# Designing a helical minibinder against lumazine synthase

The starting design was a 72-residue minibinder that laid two helices against 6,7-dimethyl-8-ribityllumazine synthase from Shewanella baltica. All structures and binding effects described here were computed, not measured in experiments.

Target sequence: MNVVQGNIEAKNAKVAIVISRFNSFLVESLLEGALDTLKRFGQVSDDNITVVRVPGAVELPLAARRVAASGKFDGIIALGAVIRGGTPHFDFVAGECNKGLAQVALEFDLPVAFGVLTTDTIEQAIERSGTKAGNKGGEAALSLLEMVNVLQELEQQLL

Starting binder sequence: QNHHLSPKERAKEEDYLARLEAQLASLQAELAAAQGSPDAGSKAGRRKIELLGFKVEKTQRSIERVIDKLAQ

The two are predicted to dock like this:
């Protein structure tokens, strides 16, 4: 049995973080969690991290696609918060954001980690944007680091 | 800085480098063909050129990493 897996350490990885500005106090906490994880667990230096700020979650797929197409990054973390506002548009915005980011990952064969909070209430979003242990941004960064390594090992074995 | 490759690991990296260099040559030829195609300016042509450009850049970066490993 041949098992392909990746560790978390990826100190030479070039990572882009695409981050929405809306709900900035929550999203900045997600960013802190992602950066902490990339640096402490991934050993990724500041020079290898690029942060791209966009107005809202609707803009995340477009920014991610432009970043992916450059070929200069090994992975992308998308950060944002979409909180239900009492209208049916919430489901559409959250769904199109998720779908668009997944399409970027498959189009460019590039890991895109999803750190976008989609919650019914702001209290739920706060619970997922707290310290490192409960931070969706940190969780997304962990997944990205592992996937960067998994895909590099797959390339080496299968190319 | 701890980059000591065993003889077996070095051979694996050298084989991988050769495969990456072959891939790069193939991708560069495809990119040149796409850029010279009559439909290079179309939506489909521009998308093809974009994806090939991405693959070239990614392959070049992989080559650089393997060369760095072998140099240590």
């Amino acid at each position: 049995m041949n098992v392909v897996q990746g560790n978390i350490e990826a100190k030479n990885a070039k990572v882009a973080i695409v981050i929405s500005r809306f709900n900035s106090f929550l999203v900045e906490s997600l960013l802190e969690g992602a950066l902490d994880t990339l640096k402490r667990f991934g050993q990724v230096s500041d020079d290898n991290i690029t942060v791209v700020r966009v107005p809202g979650a609707v803009e995340l797929p477009l920014a991610a696609r432009r970043v992916a197409a450059s070929g200069k990054f090994d992975g992308i973390i998308a950060l944002g918060a979409v909180i239900r506002g009492g209208t049916p548009h919430f489901d559409f915005v959250a769904g199109e954001c998720n779908k668009g980011l997944a399409q970027v990952a498959l189009e460019f064969d590039l890991p895109v980690a999803f750190g976008v909070l989609t919650t019914d209430t702001i209290e739920q979003a706060i619970e997922r944007s707290g310290t490192k242990a409960g931070n969706k941004g940190g969780e997304a960064a962990l997944s990205l680091l592992e996937m960067v390594n998994v895909l590099q090992e797959l390339e080496q074995q299968l190319l | 800085q701890n980059h000591h490759l065993s003889p077996k690991e070095r051979a694996k990296e050298e084989d991988y480098l050769a495969r990456l260099e072959a891939q790069l040559a193939s991708l560069q030829a495809e990119l040149a063909a796409a850029q010279g195609s009559p439909d290079a300016g179309s939506k489909a042509g521009r998308r093809k050129i974009e994806l090939l450009g991405f693959k070239v850049e990614k392959t070049q970066r992989s080559i650089e990493r393997v060369i760095d490993k072998l140099a240590q």

On the binder's first helix, Glu13, Tyr16, Arg19, Leu20 and Gln23 met the target's C-terminal residues Glu155, Gln156 and Leu159. On the second, Leu51, Phe54 and Glu57 covered a target patch around Ala69, Gly71 and Phe108. Salt bridges flanked this patch: binder Arg47 and Glu50 paired with target Glu107 and Arg65, respectively, and binder Arg61 and Arg65 with target Asp74. Each design was made from, and compared with, the best binder so far, called the template.

1. The changes Y16F, G53K and S62K ranked far lower than the template. Without its hydroxyl, binder residue 16 still lay against target Glu155 but could not hydrogen-bond to it. Binder Lys62 replaced serine's hydrogen bond to that glutamate with a salt bridge, and Lys53 made no lasting contact. The missing hydroxyl may have contributed.

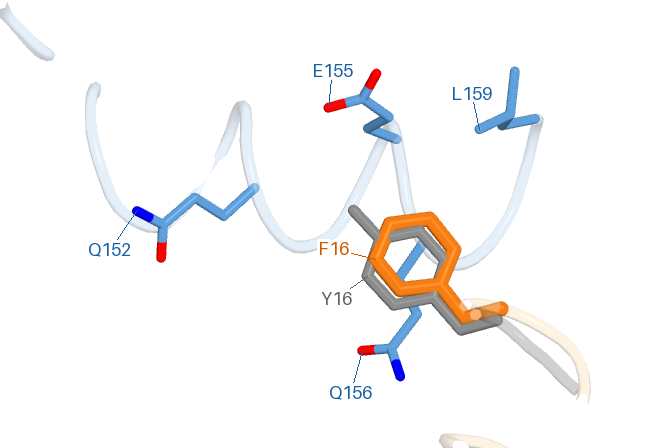
Y16F near target Glu155 and Gln156, with the old side chain gray, the new one orange and target residues blue. Each close-up shows one of several predicted models, with close polar atoms joined by dashes; only those that persist from model to model count as bonds in the text.

2. Together, Q23K, L51I and S62K were expected to reduce affinity. Both new lysines formed salt bridges with target Glu155, and the isoleucine touched target Glu107 as well as Phe108. Binder Tyr16 gained a hydrogen bond to target Gln152, while binder Phe54 lost touch with target Ala68. These mostly favorable contacts did not explain the decline.

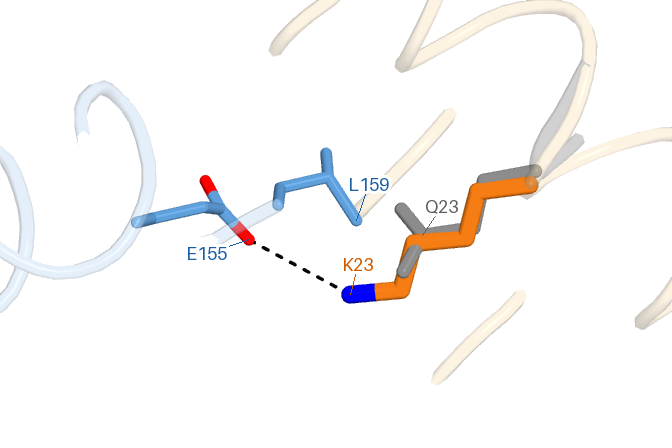
Q23K beside target Glu155 and Leu159.

3. A design carrying Y16F, Q23K and L51I ranked lower. The lysine and isoleucine made the same contacts as in design 2, and binder Phe54 again left target Ala68. The phenylalanine reached target Leu159 but gave up the hydrogen bond to Glu155, possibly a poor exchange.

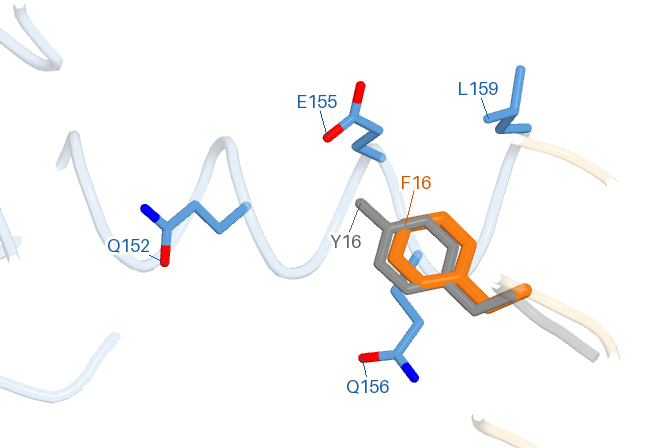
Y16F with target Gln152, Glu155, Gln156 and Leu159.

4. Combining Y16F, S62K and E64D was expected to reduce affinity greatly, and the binder could not be placed reliably. In the template, binder Tyr16 and Ser62 both hydrogen-bonded to target Glu155, whereas binder Glu64 had no regular partner.

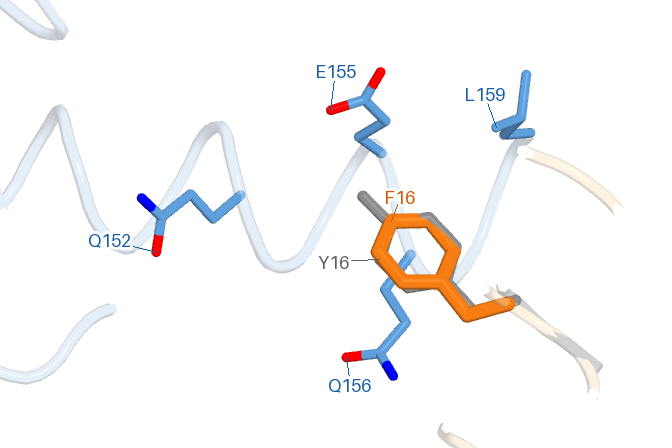
Y16F and the target residues around Glu155.

5. With E13Q, Y16F, L51I and K55Q, the design ranked lower. Binder Gln13 kept the hydrogen bond to target Gln156, binder Ile51 stayed against target Phe108, and position 55 remained unengaged. New contacts elsewhere, including a salt bridge from binder Lys58 to target Asp109, did not prevent the decline, which again coincided with losing the tyrosine's hydrogen bond.

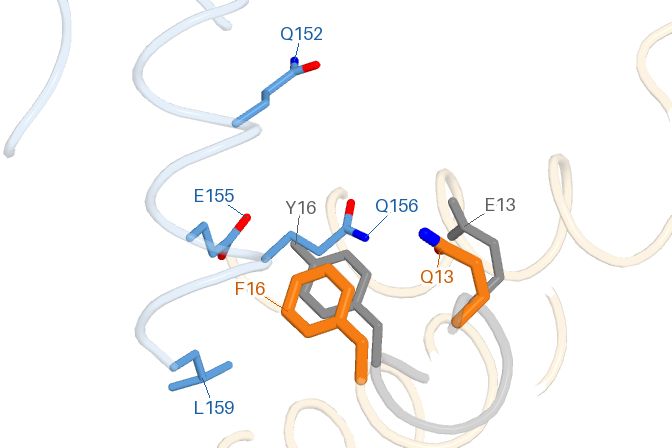
Y16F and E13Q near target Glu155 and Gln156.

6. Y16M, E50K and L51R ranked far lower and yielded no dependable model of the complex. Binder Glu50 had paired with target Arg65, so lysine there may have turned attraction into repulsion. The other changes removed the tyrosine and put a charge where leucine had met target Phe108.

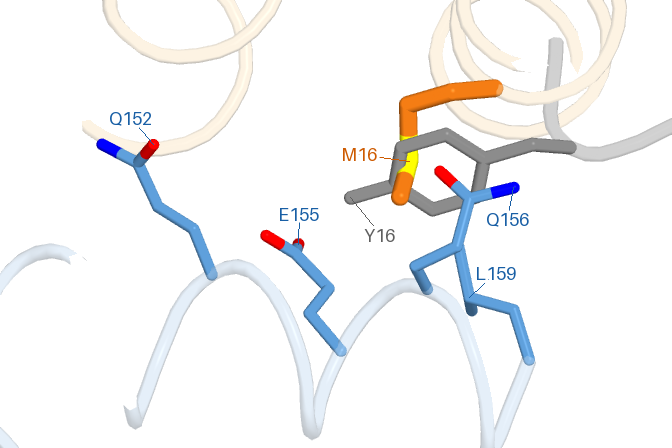
Y16M beside target Glu155, Gln156 and Leu159.

7. The set E13S, Y16K and F54I was expected to reduce affinity sharply. Its binding position was uncertain, so only the old contacts offered clues. The glutamate and tyrosine had hydrogen-bonded to target Gln156 and Glu155, and the phenylalanine had covered the patch around target Ala69, so the footing of both helices was altered at once.

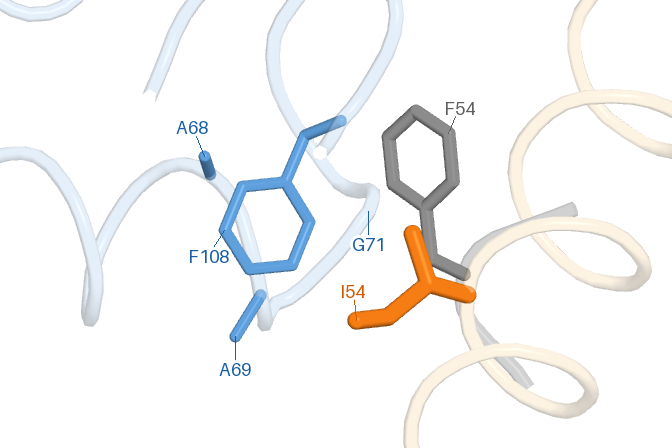
F54I among target Ala68, Ala69, Gly71 and Phe108.

8. E13D, K58G and R61E together ranked far lower, with no settled placement. R61E replaced a salt-bridge partner of target Asp74 with a like charge, which probably disfavored the approach. Binder Lys58 had only grazed the target, but glycine there may have loosened the second helix.

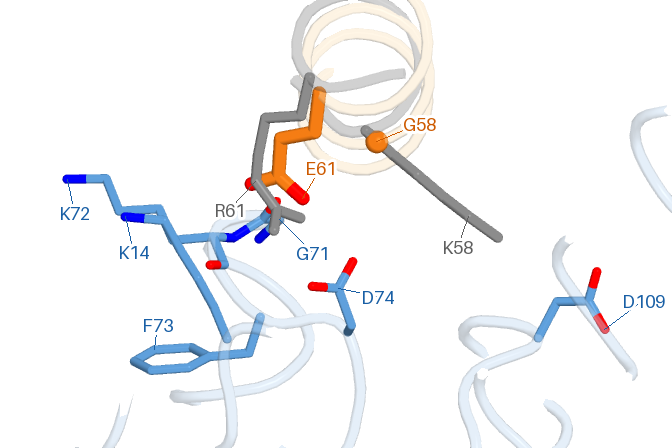
R61E and K58G laid onto the template's pose, near target Lys72, Asp74 and Asp109.

9. Introducing L51I, S62K and Q72N was expected to reduce affinity greatly and left the binding mode unresolved. The leucine had touched target Phe108, the serine had bonded to target Glu155, and the binder's last residue had no consistent contact. These roles did not account for so large a drop, since design 2 had held its position with both L51I and S62K.

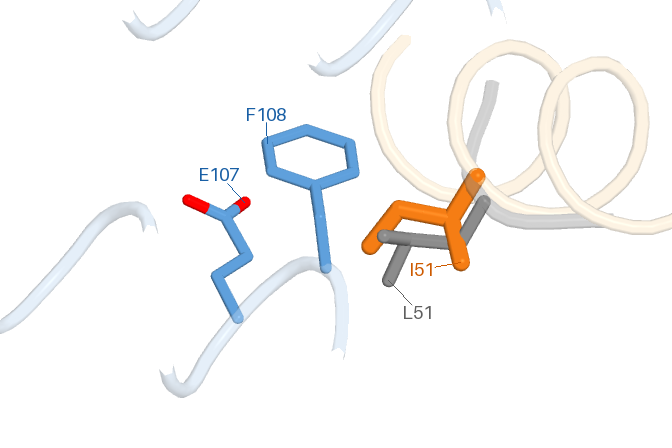
L51I beside target Glu107 and Phe108.

10. The design with Y16V, F54L and R61Y ranked far lower and could not be positioned with confidence. Valine could not reproduce the hydrogen bond to target Glu155, nor tyrosine the salt bridge to target Asp74. Either loss may have mattered, as may the reshaped side chain facing target Ala69.

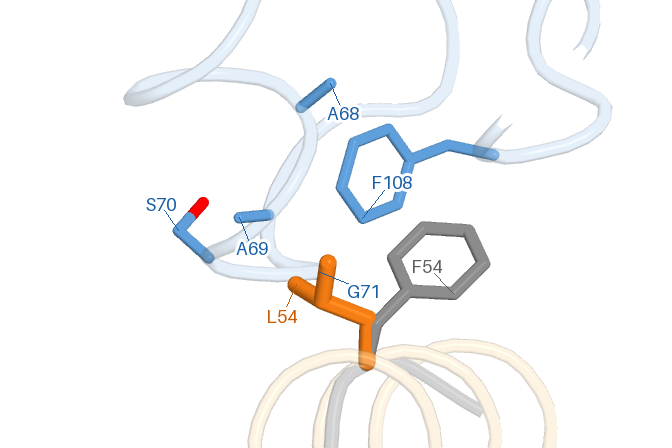
F54L laid onto the template's pose, near target Ala69, Gly71 and Phe108.

11. L20A, E57R, K58S and R61K were expected to reduce affinity substantially, and no trustworthy arrangement emerged. Alanine shortened the side chain that had touched target Leu159, while arginine brought positive charge to a position beside target Lys72. Lysine preserved the charge at binder position 61, though it offered fewer hydrogen-bond donors than arginine. Their effects could not be separated.

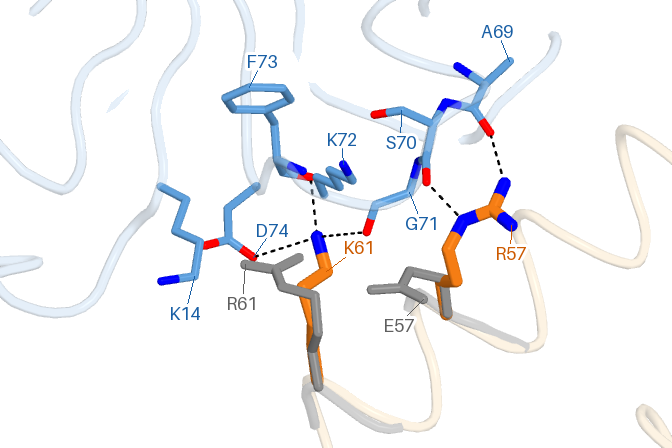
R61K and E57R near target Gly71, Lys72 and Asp74.

12. With K12R, L51K, E57N and R61W, the binder ranked far lower. Its Arg12 and Lys51 formed salt bridges with target Glu153 and Glu107, and its Asn57 hydrogen-bonded to the backbone of target Ser70. However, the tryptophan rested against target Lys14, abandoning Lys72 and Asp74, and binder Ser62 lost its bond to target Glu155. New charge pairs apparently could not make up for these losses.

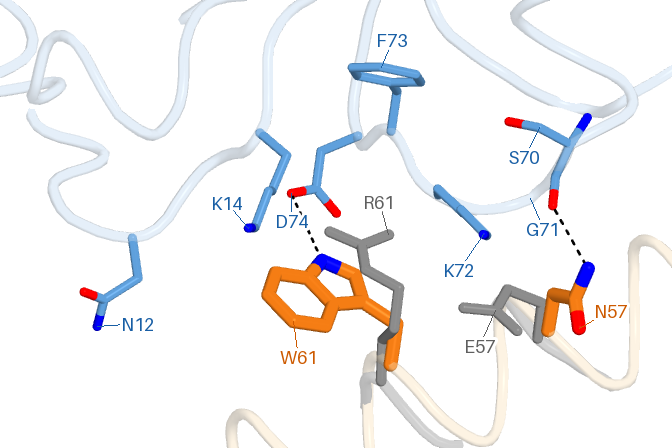
R61W and E57N with target Lys14, Ser70, Lys72 and Asp74.

13. R47T, F54A and E57V were expected to enhance affinity greatly, and this design became the template. Threonine gave up a salt bridge with target Glu107 but removed a positive charge close to target Arg65. Alanine kept contact with target Ala69 and Phe108, and valine with Gly71. Binder Arg61 gained a hydrogen bond to the backbone of target Lys72, although binder Ser62 lost its bond to target Glu155. Smaller side chains and less repulsion may have let the helix sit better, but no change was tested alone.

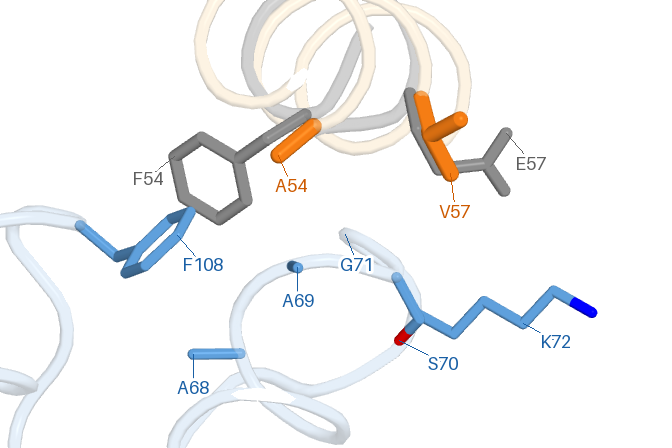
F54A and E57V near target Ala69, Gly71, Lys72 and Phe108.

14. Y16N, E50Y and R61W ranked far lower than the new template, without a reliable placement. Binder Tyr16 had hydrogen-bonded to target Gln152 and Glu155, and binder Glu50 and Arg61 had paired with target Arg65 and Asp74. Neutral aromatic rings could preserve neither salt bridge, which probably contributed.

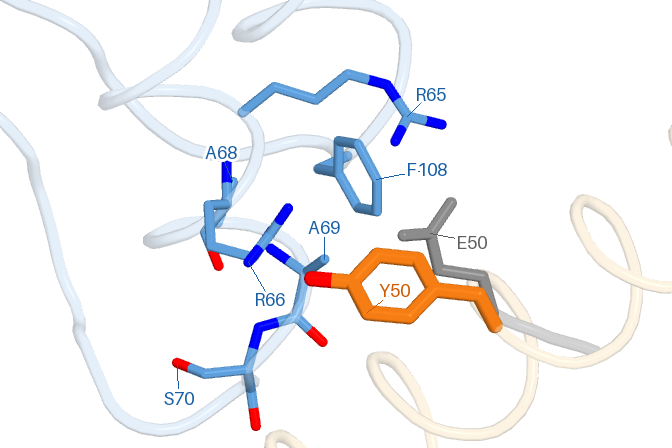
E50Y laid onto the template's pose, near target Arg65 and Ala69.

15. The combination Y16Q, V57S and R65I was expected to reduce affinity sharply, and its position on the target was unclear. Besides removing the tyrosine, it put a polar side chain where valine had met target Gly71. Isoleucine also lacked the charged group through which binder Arg65 had held target Asp74 and the Asn12 backbone.

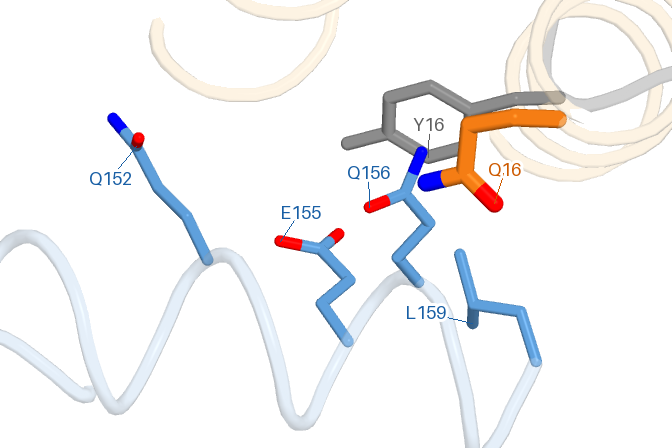
Y16Q beside target Gln152, Glu155 and Gln156.

16. A design carrying A18P, Q23K, L51I and S62K ranked higher and became the template. Both lysines formed salt bridges with target Glu155, and the isoleucine met target Glu107 and Phe108. Binder Lys12 gained a salt bridge to target Glu153 and binder Lys58 a hydrogen bond to the target's Asp109 backbone, while binder Leu20 left target Leu159. Proline, usually unfavorable within a helix, made no persistent contact. Because the other three changes had ranked lower in design 2, the difference presumably lay in the proline, the remodelled second helix or both.

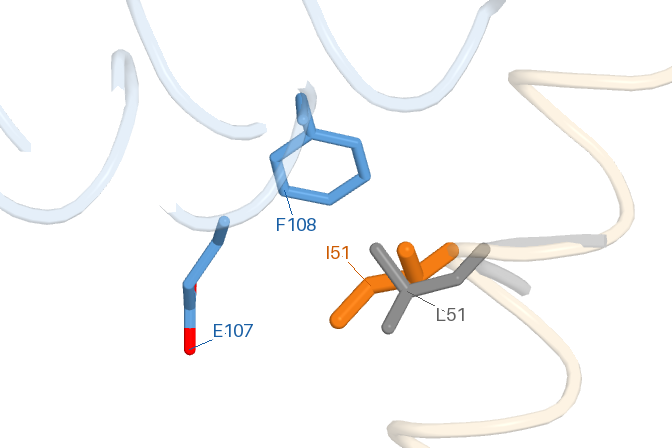
L51I with target Glu107 and Phe108.

17. Y16F, E50H and K62L were expected to reduce affinity. Phenylalanine lost the hydrogen bonds to target Gln152 and Glu155, while histidine and leucine made only glancing contacts in place of salt bridges to target Arg65 and Glu155. Added nonpolar contact from binder Phe16 and Leu20 to target Leu159 apparently did not compensate.

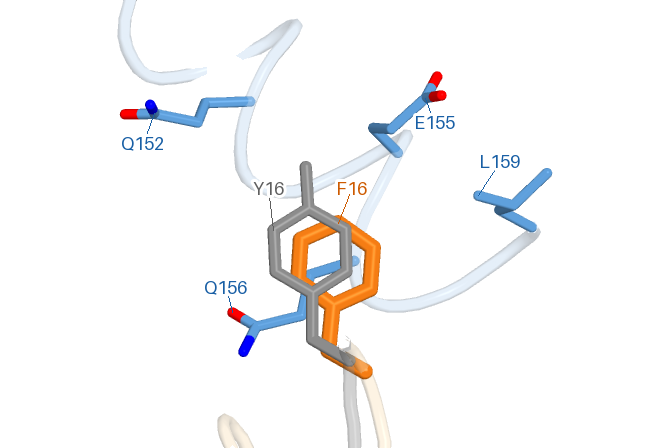
Y16F near target Gln152, Glu155 and Leu159.

18. K12E, R19D, E50K and A54R ranked far lower and gave no credible binding geometry. Charge reversals at binder positions 12 and 50 probably opposed target Glu153 and Arg65. Aspartate could not donate arginine's hydrogen bonds to the target's C-terminal backbone, and binder Arg54 may have crowded target Ala69 and Phe108.

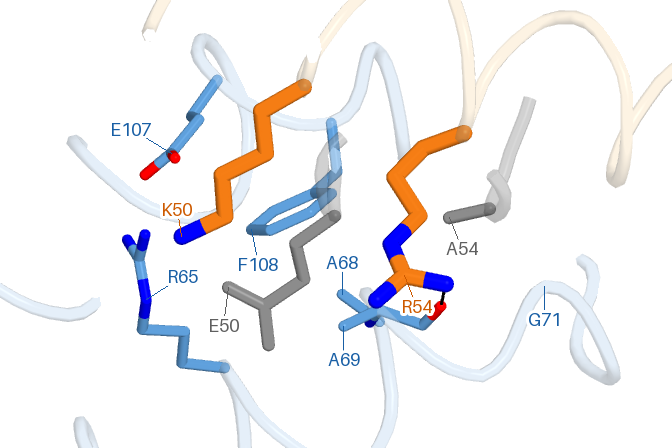
A54R and E50K near target Arg65, Ala69 and Phe108.

Design 16 was the best overall and ranked far higher than the start, with a confidently predicted interface. It carried R47T, F54A and E57V from design 13, together with A18P, Q23K, L51I and S62K.

Final binder sequence: QNHHLSPKERAKEEDYLPRLEAKLASLQAELAAAQGSPDAGSKAGRTKIEILGAKVVKTQRKIERVIDKLAQ

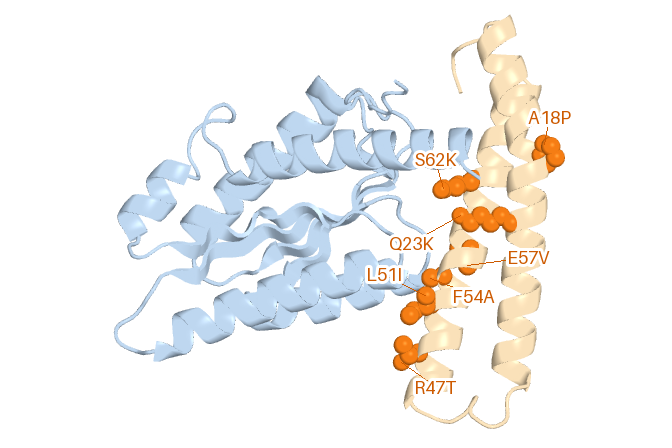
The final complex, with the target pale blue, the binder pale orange and side chains that differ from the start as orange spheres.

At the target's C-terminal end, the predictions favored hydrogen-bond donors and positive charges. Binder Tyr16 bonded to target Gln152 and Glu155, binder Arg19 held the nearby backbone, and lysines at binder positions 12, 23 and 62 paired with target Glu153 or Glu155. Over target Ala69, Gly71 and Phe108, the favored binder presented compact nonpolar side chains: Ile51, Ala54 and Val57. On either side, it matched target Arg65 with its Glu50, and target Asp74 with its own Arg61 and Arg65.

The predictions disfavored every design that replaced binder Tyr16, Glu50 or Arg61, although each such change came with others. They also argued against placing like charges near target Arg65 or Asp74. Extra salt bridges were not sufficient: the binder's Lys23 and Lys62 were favored only in the design that also had Pro18 and smaller, uncharged side chains at positions 47, 54 and 57.